User: How can an antibody grip a surface where exposed hydrophobic side chains lie among charges of both signs? The site is on a bacterial HicA family toxin, part of a toxin-antitoxin system, and the binder is an antibody Fv.

Target: MSKWDKLLTRICALQKDIRFDELCKVLESYGYEMKTPKSGSSHCTFRKSGCRPITIPKHEPIKKVYVEMVKQIVESEAINDENLS

Starting design: VH: QVQLVQSGAEVKKPGSSVKVSCKASGYTFTDGQINWVRQAPGQGLEYLGIIVPFVDYTNYNEKFKGRVTITADKSTSTAYMELSSLRSEDTAVYYCARKNMPILRLDEDIYVWGQGTMVTVSS VL: DVVMTQSPLSLPVTLGQPASISCRSSQSHLDDDGAANLYWFQQRPGQSPRRLIYQVSYRDSGVPDRFSGSGSGTDFTLKISRVEAEDVGVYYCMQEFLFINTFGQGTKLEIK

Structure prediction before any mutation:
């Protein structure tokens, strides 16, 4: 199982040790662009055309509710990819 | 269609508690967020707090911390807001409102309000 | 803590004329996506609120196109191009940030 597959599995299991940079990588891989935050900002916002923006605090440990938001994107994009193929 | 049906009006004595229910239908309950908002007579909307049922996440307006408790029962698709140590200034219409958690498409963004529950606190 | 400030708080308008309601966030982030979670609600007399606008400028389903939202940063506007009798009510902006919702004070729109 790839490091990428392991990361997606950990996110979908809502594990408590998910790092902020790991959530960023997953969101970016699904087409979200991180907005340049204000210097010293406690959060980052991710935008994708036609989608609701996602704001995640940088402070670790990342609360389960934010991991859940990313999990829902992963699960929904997996369904969309199957329909397209 | 998405609907939120709240429990009926209540008359309470100062110092008691009230628990308002909000039953959701027409969507998967755990796919959304339930917000609680109140409105005193002739006043604006005031936010009480939120529950995200899937992960049992709650967050409360600091003004009400210690007096408000928001819970959910997934098996009945019902959210609850309990306000304790009631005072006359807690007389208000209490609303629940639901927003989608799946953040996929803007055209799937739904925001629905319950009909409101009048809570009257009088001696 | 975020504070949302609406102006004006009372808005008498002649039927058929335009109306404009301002909402300002105390949040000073220029690139903060608080704007992306900016909502406008309408509450007609005796009714529950309903959403008009989400993410600053997107109209909800069934909302007439005479309603439009705009703004960025900390300053947002709801416009009604031609006020109709059914538009009487109170209008609220709301910002959602990290699961915290903050309403403006409300703007009461009346026909004069």
């Amino acid at each position: 199982m790839s490091k990428w597959d392991k990361l997606l599995t950990r996110i979908c299991a809502l594990q408590k040790d998910i790092r902020f940079d790991e959530l960023c990588k997953v969101l970016e891989s699904y087409g979200y662009e991180m907005k340049t935050p204000k210097s010293g900002s406690s959060h980052c916002t991710f935008r994708k055309s036609g989608c609701r923006p996602i704001t995640i605090p940088k402070h670790e440990p990342i609360k389960k509710v934010y991991v859940e938001m990313v999990k829902q994107i992963v699960e929904s994009e997996a369904i969309n990819d199957e329909n397209l193929s | 269609q998405v609907q939120l049906v709240q429990s009926g009006a209540e008359v309470k004595k100062p110092g008691s508690s009230v628990k308002v229910s909000c039953k959701a239908s027409g969507y998967t309950f755990t796919d959304g967020q339930i917000n609680w908002v109140r409105q005193a007579p002739g006043q604006g909307l005031e936010y009480l707090g939120i529950i995200v049922p899937f992960v049992d996440y709650t967050n409360y307006n600091e003004k009400f911390k210690g007096r408000v408790t928001i819970t959910a029962d997934k098996s009945t698709s019902t959210a609850y807001m309990e306000l304790s140590s009631l005072r006359s200034e807690d007389t208000a219409v209490y609303y629940c409102a639901r927003k989608n958690m799946p953040i996929l498409r803007l055209d799937e963004d739904i925001y629905v309000w319950g009909q409101g529950t009048m809570v009257t606190v009088s001696s | 803590d975020v504070v949302m400030t609406q102006s004006p708080l009372s808005l008498p308008v002649t039927l058929g004329q335009p109306a404009s309601i301002s909402c300002r966030s105390s949040q000073s982030h220029l690139d903060d996506d608080g704007a992306a979670n900016l909502y406008w609600f309408q509450q007609r007399p005796g009714q529950s609120p309903r959403r008009l606008i989400y993410q600053v400028s997107y109209r909800d389903s069934g909302v007439p196109d005479r309603f439009s939202g705009s703004g960025s940063g900390t300053d947002f506007t709801l416009k009604i191009s031609r006020v109709e009798a059914e538009d009487v009510g109170v209008y609220y902006c709301m910002q959602e940030f990290l699961f915290i919702n903050t309403f403006g004070q409300g703007t009461k729109l009346e026909i004069k």

Reply: It has to cover the nonpolar groups while leaving each charge either a partner or access to water. All structures and binding outcomes here are predictions from modelled complexes, not measurements. Numbering is sequential along each chain; binder residues are marked heavy or light, and unmarked ones belong to the target. Each round is compared with the reference, the best design so far.

User: Light S28 makes a backbone hydrogen bond with target K38. Does light S28->W give the target a stronger partner?

Reply: No, an equivalent one is predicted, so the start remains the reference. Tryptophan loses the hydrogen bond and only grazes K38, suggesting that this bond contributes little.

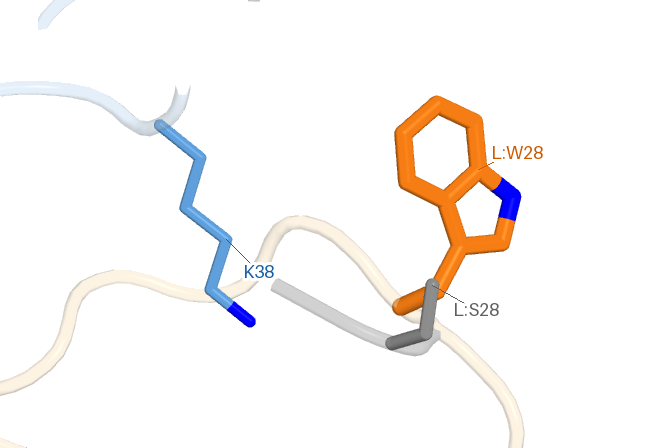
Light S28->W beside K38, with the old side chain gray, the new one orange and the target blue. Only one of the repeated predictions is pictured each time, with dashes for its possible hydrogen bonds; the description keeps to bonds found in a majority of the models.

User: Heavy Q33 has no lasting target contact, and light E96 just brushes R52. Assess whether heavy Q33->Y/light E96->Y damages binding.

Reply: It does; predicted binding suffers, and the pair is dropped. The variant cannot be placed reliably on the target, so contacts offer no explanation, and neither tyrosine can be singled out.

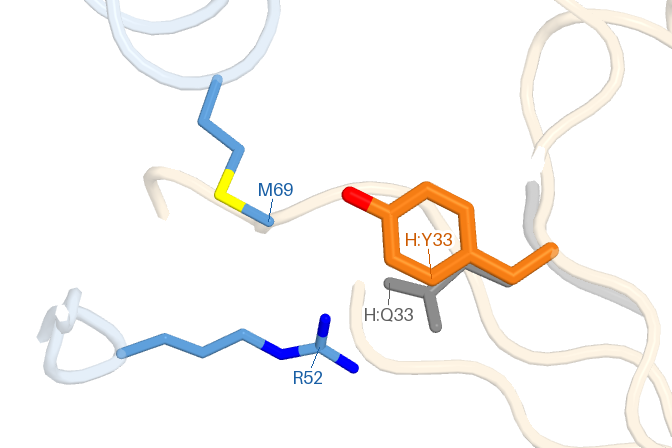
Heavy Q33->Y with target R52 and M69.

User: Light A36 rests against P53. Evaluate how light A36->M affects the binder.

Reply: It probably matches the reference in modelled binding, and alanine stays. Despite its length, methionine finds no consistent contact, so the touch on P53 seems dispensable.

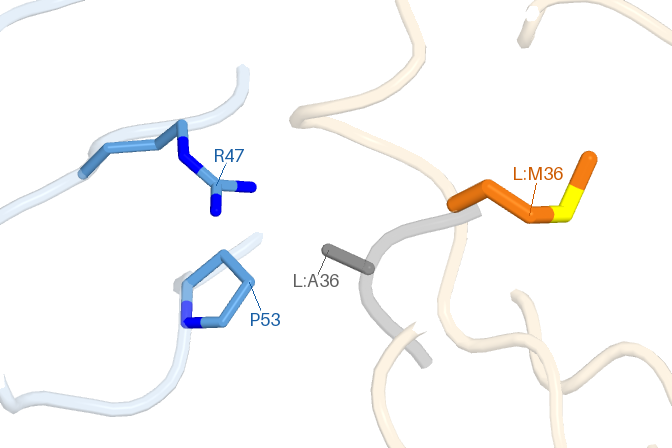
Light A36->M with target R47 and P53.

User: Light Y39 skims R52. Should light Y39->L go into affinity maturation?

Reply: It is optional, since computed binding seems unaffected, and it is not carried forward. Leucine makes no stable contact, while light L98 gains one with P57. These small shifts may offset each other.

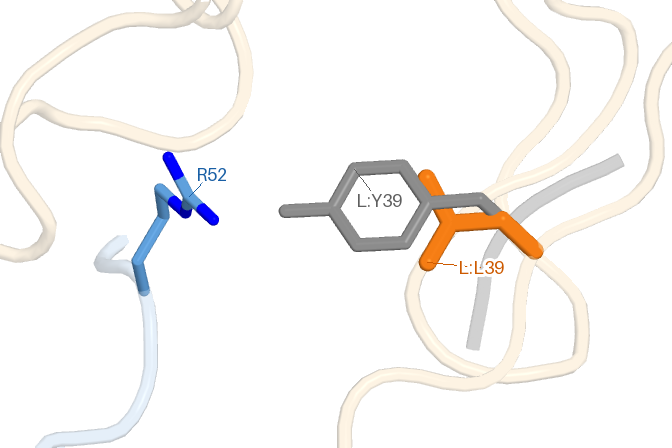
Light Y39->L with target R52.

User: Back to light S28 and its backbone hydrogen bond with K38. How would you characterise the impact of light S28->R on the bound state?

Reply: Its predicted stability is essentially unaltered, and serine stays. Arginine does not settle against the target. Two very different replacements now give up that bond without apparent cost.

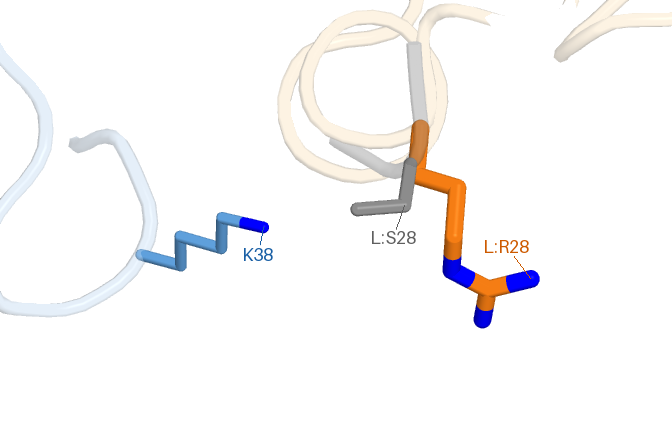
Light S28->R with target K38.

User: Heavy N100, in CDR-H3, has a backbone hydrogen bond with R52. Up, down or flat for heavy N100->D?

Reply: Flat, by prediction, so the reference stands. Aspartate keeps the backbone bond, and its charge finds no salt bridge here, which may be why little changes.

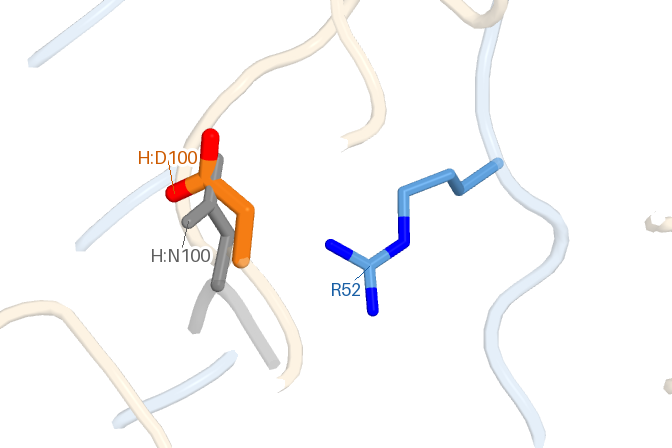
Heavy N100->D with target R52.

User: Heavy F54, in CDR-H2, lies against E68 on a target helix. Does heavy F54->R make a stronger partner?

Reply: Yes, a far stronger one is predicted, and it becomes the reference. Arginine still lies along E68 and adds a salt bridge to it. Phenylalanine offers a carboxylate no counter-charge, whereas arginine can pack with its hydrocarbon stem and pair through its positive tip. That combination likely accounts for the gain.

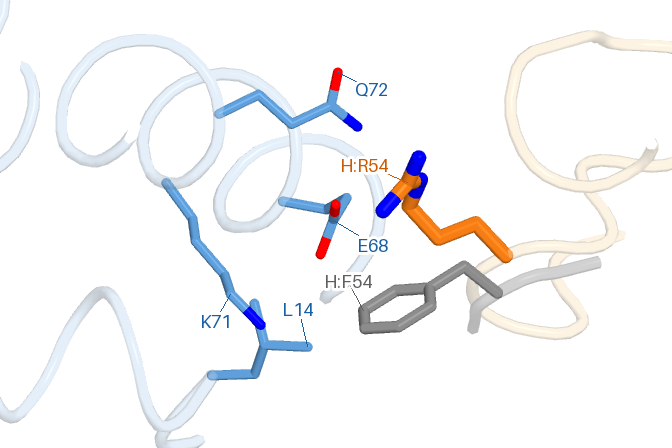
Heavy F54->R with target L14, E68, K71 and Q72.

User: Heavy Y57 sits against V65, and light D32 grazes K38. Does heavy Y57->L/light D32->S damage binding?

Reply: It does; predicted binding suffers badly, and both substitutions are discarded. No trustworthy bound arrangement emerges. Losing aromatic packing or a negative charge near a lysine could matter, but this round cannot separate the two.

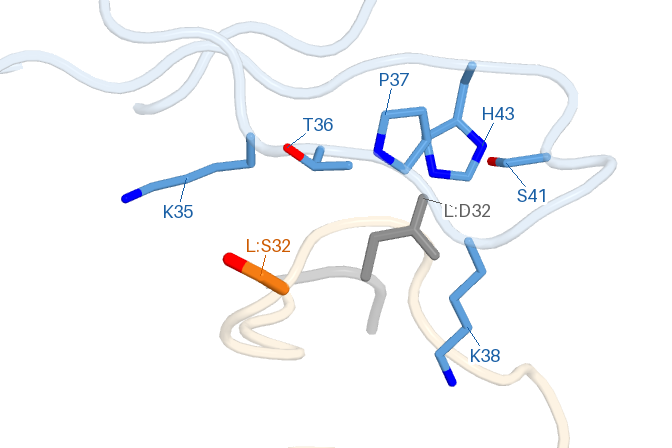
Light D32->S, with the variant laid onto the earlier design's pose, showing target K35, P37, K38 and H43.

User: With heavy R54 in place, heavy N100 only brushes R52. Evaluate heavy N100->D in this setting.

Reply: It probably matches the reference again in computed binding, so asparagine stays. This time aspartate makes both a backbone hydrogen bond and a salt bridge with R52. The contacts alone do not explain the tie; the cost of stripping water from the charges may cancel their attraction.

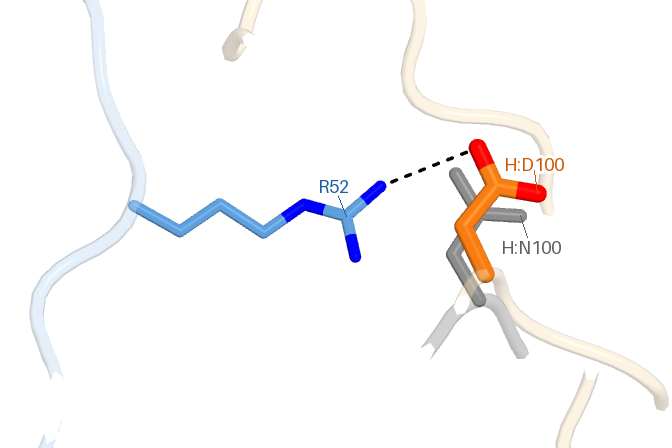
Heavy N100->D shown again with target R52.

User: Heavy Y57 still leans on V65. Should heavy Y57->M, on its own, go into affinity maturation?

Reply: No; it seems to undermine predicted binding, and tyrosine stays. Methionine also reaches V65, so contact alone is apparently not enough. A broad, rigid ring may cover the valine better than a flexible chain. The earlier leucine variant fits that reading, though it carries a second substitution.

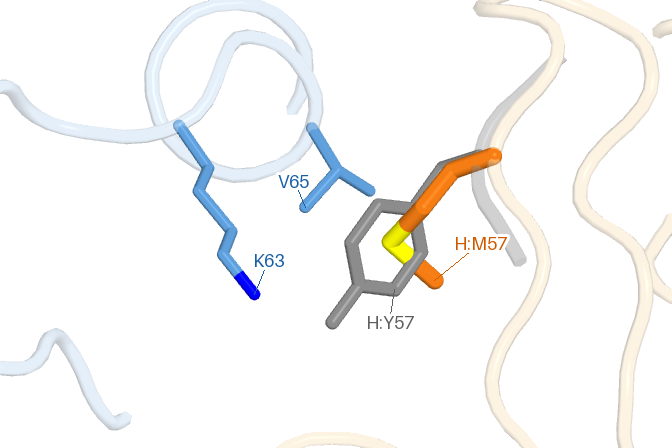
Heavy Y57->M with target K63 and V65.

User: Heavy V55 nestles among K64, V65 and E68. What does heavy V55->F do to the bound state?

Reply: The modelled bound state is greatly destabilised, so valine stays. Phenylalanine touches V65, E68 and M69 but leaves K64, and heavy V52 loses its own contact with V65. The ring is probably too bulky for this spot and disturbs the fit of the surrounding loop.

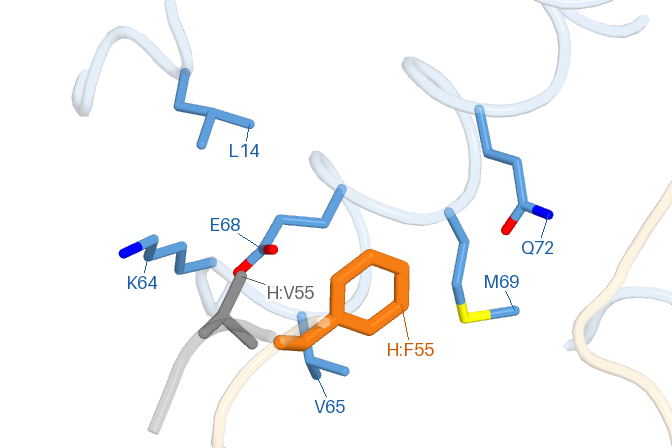
Heavy V55->F with target K64, V65, E68 and M69.

User: In the reference, heavy P102 touches M69 and has a backbone hydrogen bond with R52, while light H29 has no persistent contact. Up, down or flat for heavy P102->L/light H29->V?

Reply: Flat is the prediction, and neither is kept. Heavy L102 meets Q72 instead, light V29 skims H43, and heavy M101 gains packing against E68. This looks like an exchange of contacts of similar worth, although opposing effects could be hidden in the pair.

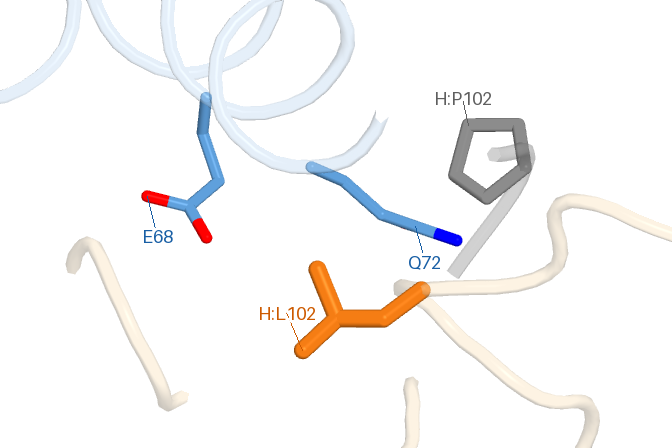
Heavy P102->L, with the old binder laid onto the new pose, showing target E68 and Q72.

User: Light N37 has no regular contact with the target. Does light N37->E make a stronger partner?

Reply: No, an equivalent one is expected, and asparagine stays. Glutamate lies against R52 and forms a salt bridge with it. As with heavy D100, adding an acid beside this arginine brings no clear benefit, perhaps because water already serves both charges well.

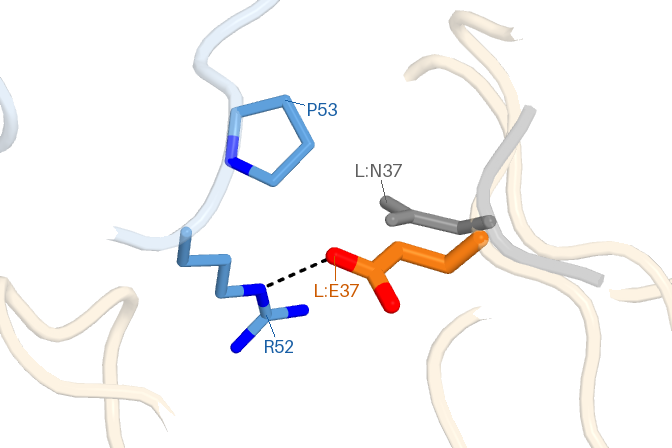
Light N37->E with target R52 and P53.

User: Heavy R54 both packs and pairs with E68. Assess whether heavy R54->H damages binding.

Reply: It does; computed binding suffers, and arginine stays. Histidine remains against E68 but offers a hydrogen bond in place of the salt bridge. Since both phenylalanine and the mostly neutral histidine trail arginine, a positive charge with enough reach is probably what counts here.

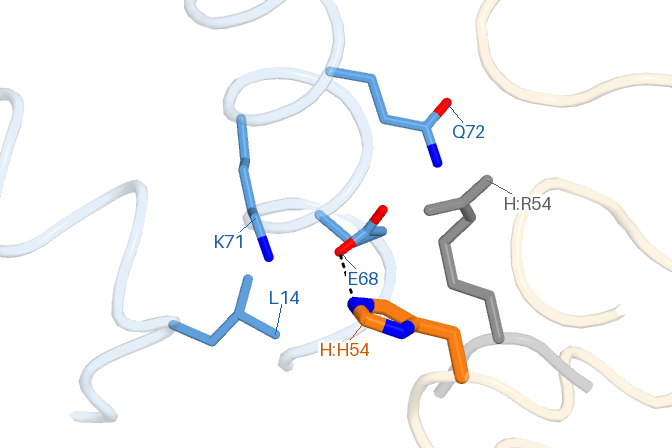
Heavy R54->H with target L14, E68, K71 and Q72.

User: Heavy M101 makes only glancing contact with E68, M69 and Q72. Evaluate heavy M101->F.

Reply: It probably outperforms the reference in predicted binding, and takes its place. Phenylalanine settles against V65, E68 and M69. Nearby, heavy P102 and heavy L104 gain packing against Q72, and heavy I103 against R52. The ring likely fills space that methionine covers loosely and helps seat the rest of CDR-H3. It meets the same target residues as phenylalanine at heavy 55, with the opposite result, so the position that bulk comes from appears to matter.

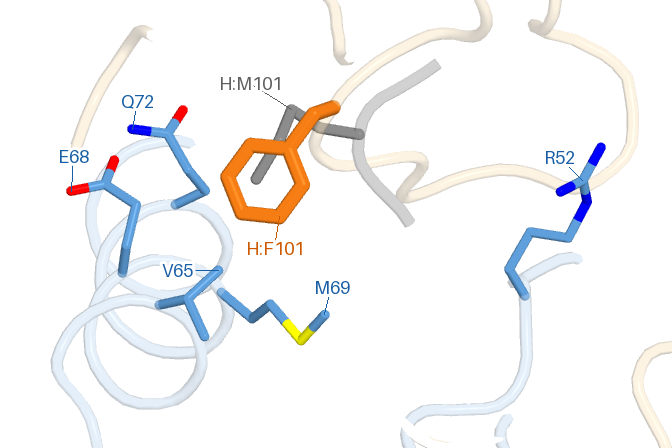
Heavy M101->F with target R52, V65, E68, M69 and Q72.

User: Heavy K99 sits near R52, which is also positive, and light D31 brushes K38. Should heavy K99->E/light D31->Q go into affinity maturation?

Reply: Yes; the pair seems to boost predicted binding, and this variant becomes the reference. Heavy E99 forms a salt bridge with R52, and light Q31 rests against P37. Unlike the other acids placed near R52, this one also removes a likely repulsion. That is a plausible source of the gain, but neither substitution appears alone, so the credit belongs to the pair.

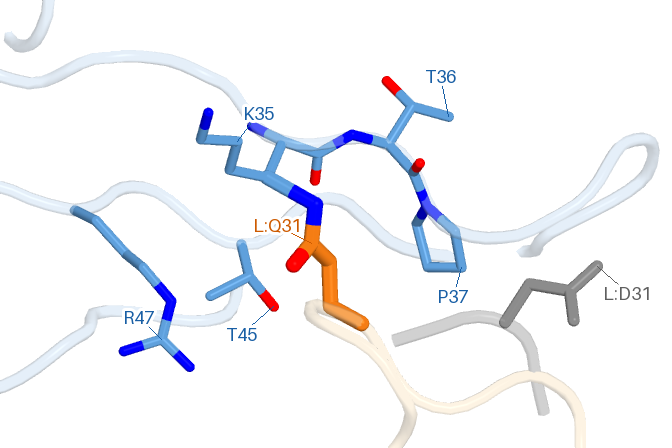
Light D31->Q, with the old binder laid onto the new pose, showing target K35, T36, P37 and R47.

User: Which design is best overall?

Reply: The one carrying heavy F54->R/heavy K99->E/heavy M101->F/light D31->Q. It is predicted to bind far better than the start, and its interface is modelled with confidence.

Final design: VH: QVQLVQSGAEVKKPGSSVKVSCKASGYTFTDGQINWVRQAPGQGLEYLGIIVPRVDYTNYNEKFKGRVTITADKSTSTAYMELSSLRSEDTAVYYCARENFPILRLDEDIYVWGQGTMVTVSS VL: DVVMTQSPLSLPVTLGQPASISCRSSQSHLQDDGAANLYWFQQRPGQSPRRLIYQVSYRDSGVPDRFSGSGSGTDFTLKISRVEAEDVGVYYCMQEFLFINTFGQGTKLEIK

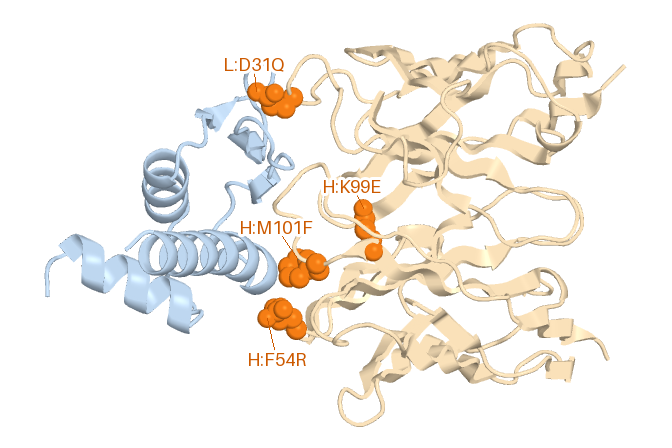
The whole final complex, with the target pale blue, the binder pale orange and side chains that differ from the start as orange spheres.

User: What does this target want from a binder?

Reply: The predictions favor a close fit to the helix bearing V65, E68 and M69. That means arginine at heavy 54 to pair with E68, compact valine at heavy 55, and aromatic rings at heavy 57 and 101. Heavy V52 and light F97, L98 and F99 extend the packing across the helix and neighbouring strands, though no round tests them.

Around R52, the favored design has glutamate in place of lysine at heavy 99, accompanied by glutamine at light 31 near P37. Heavy L104 and L106 hold the R52 loop through backbone hydrogen bonds, light N37 and Y39 hydrogen-bond to R52, and light D32 pairs with R47.

The predictions argue against a bulky ring at heavy 55, neutral residues at heavy 54, losing the ring at heavy 57, and tyrosines together at heavy 33 and light 96. Larger side chains at light 28 or 36 bring no clear gain, nor do extra acids near R52 while heavy K99 remains. Overall, they favor fixing a mismatched charge or a loose fit within the interface over simply adding contacts.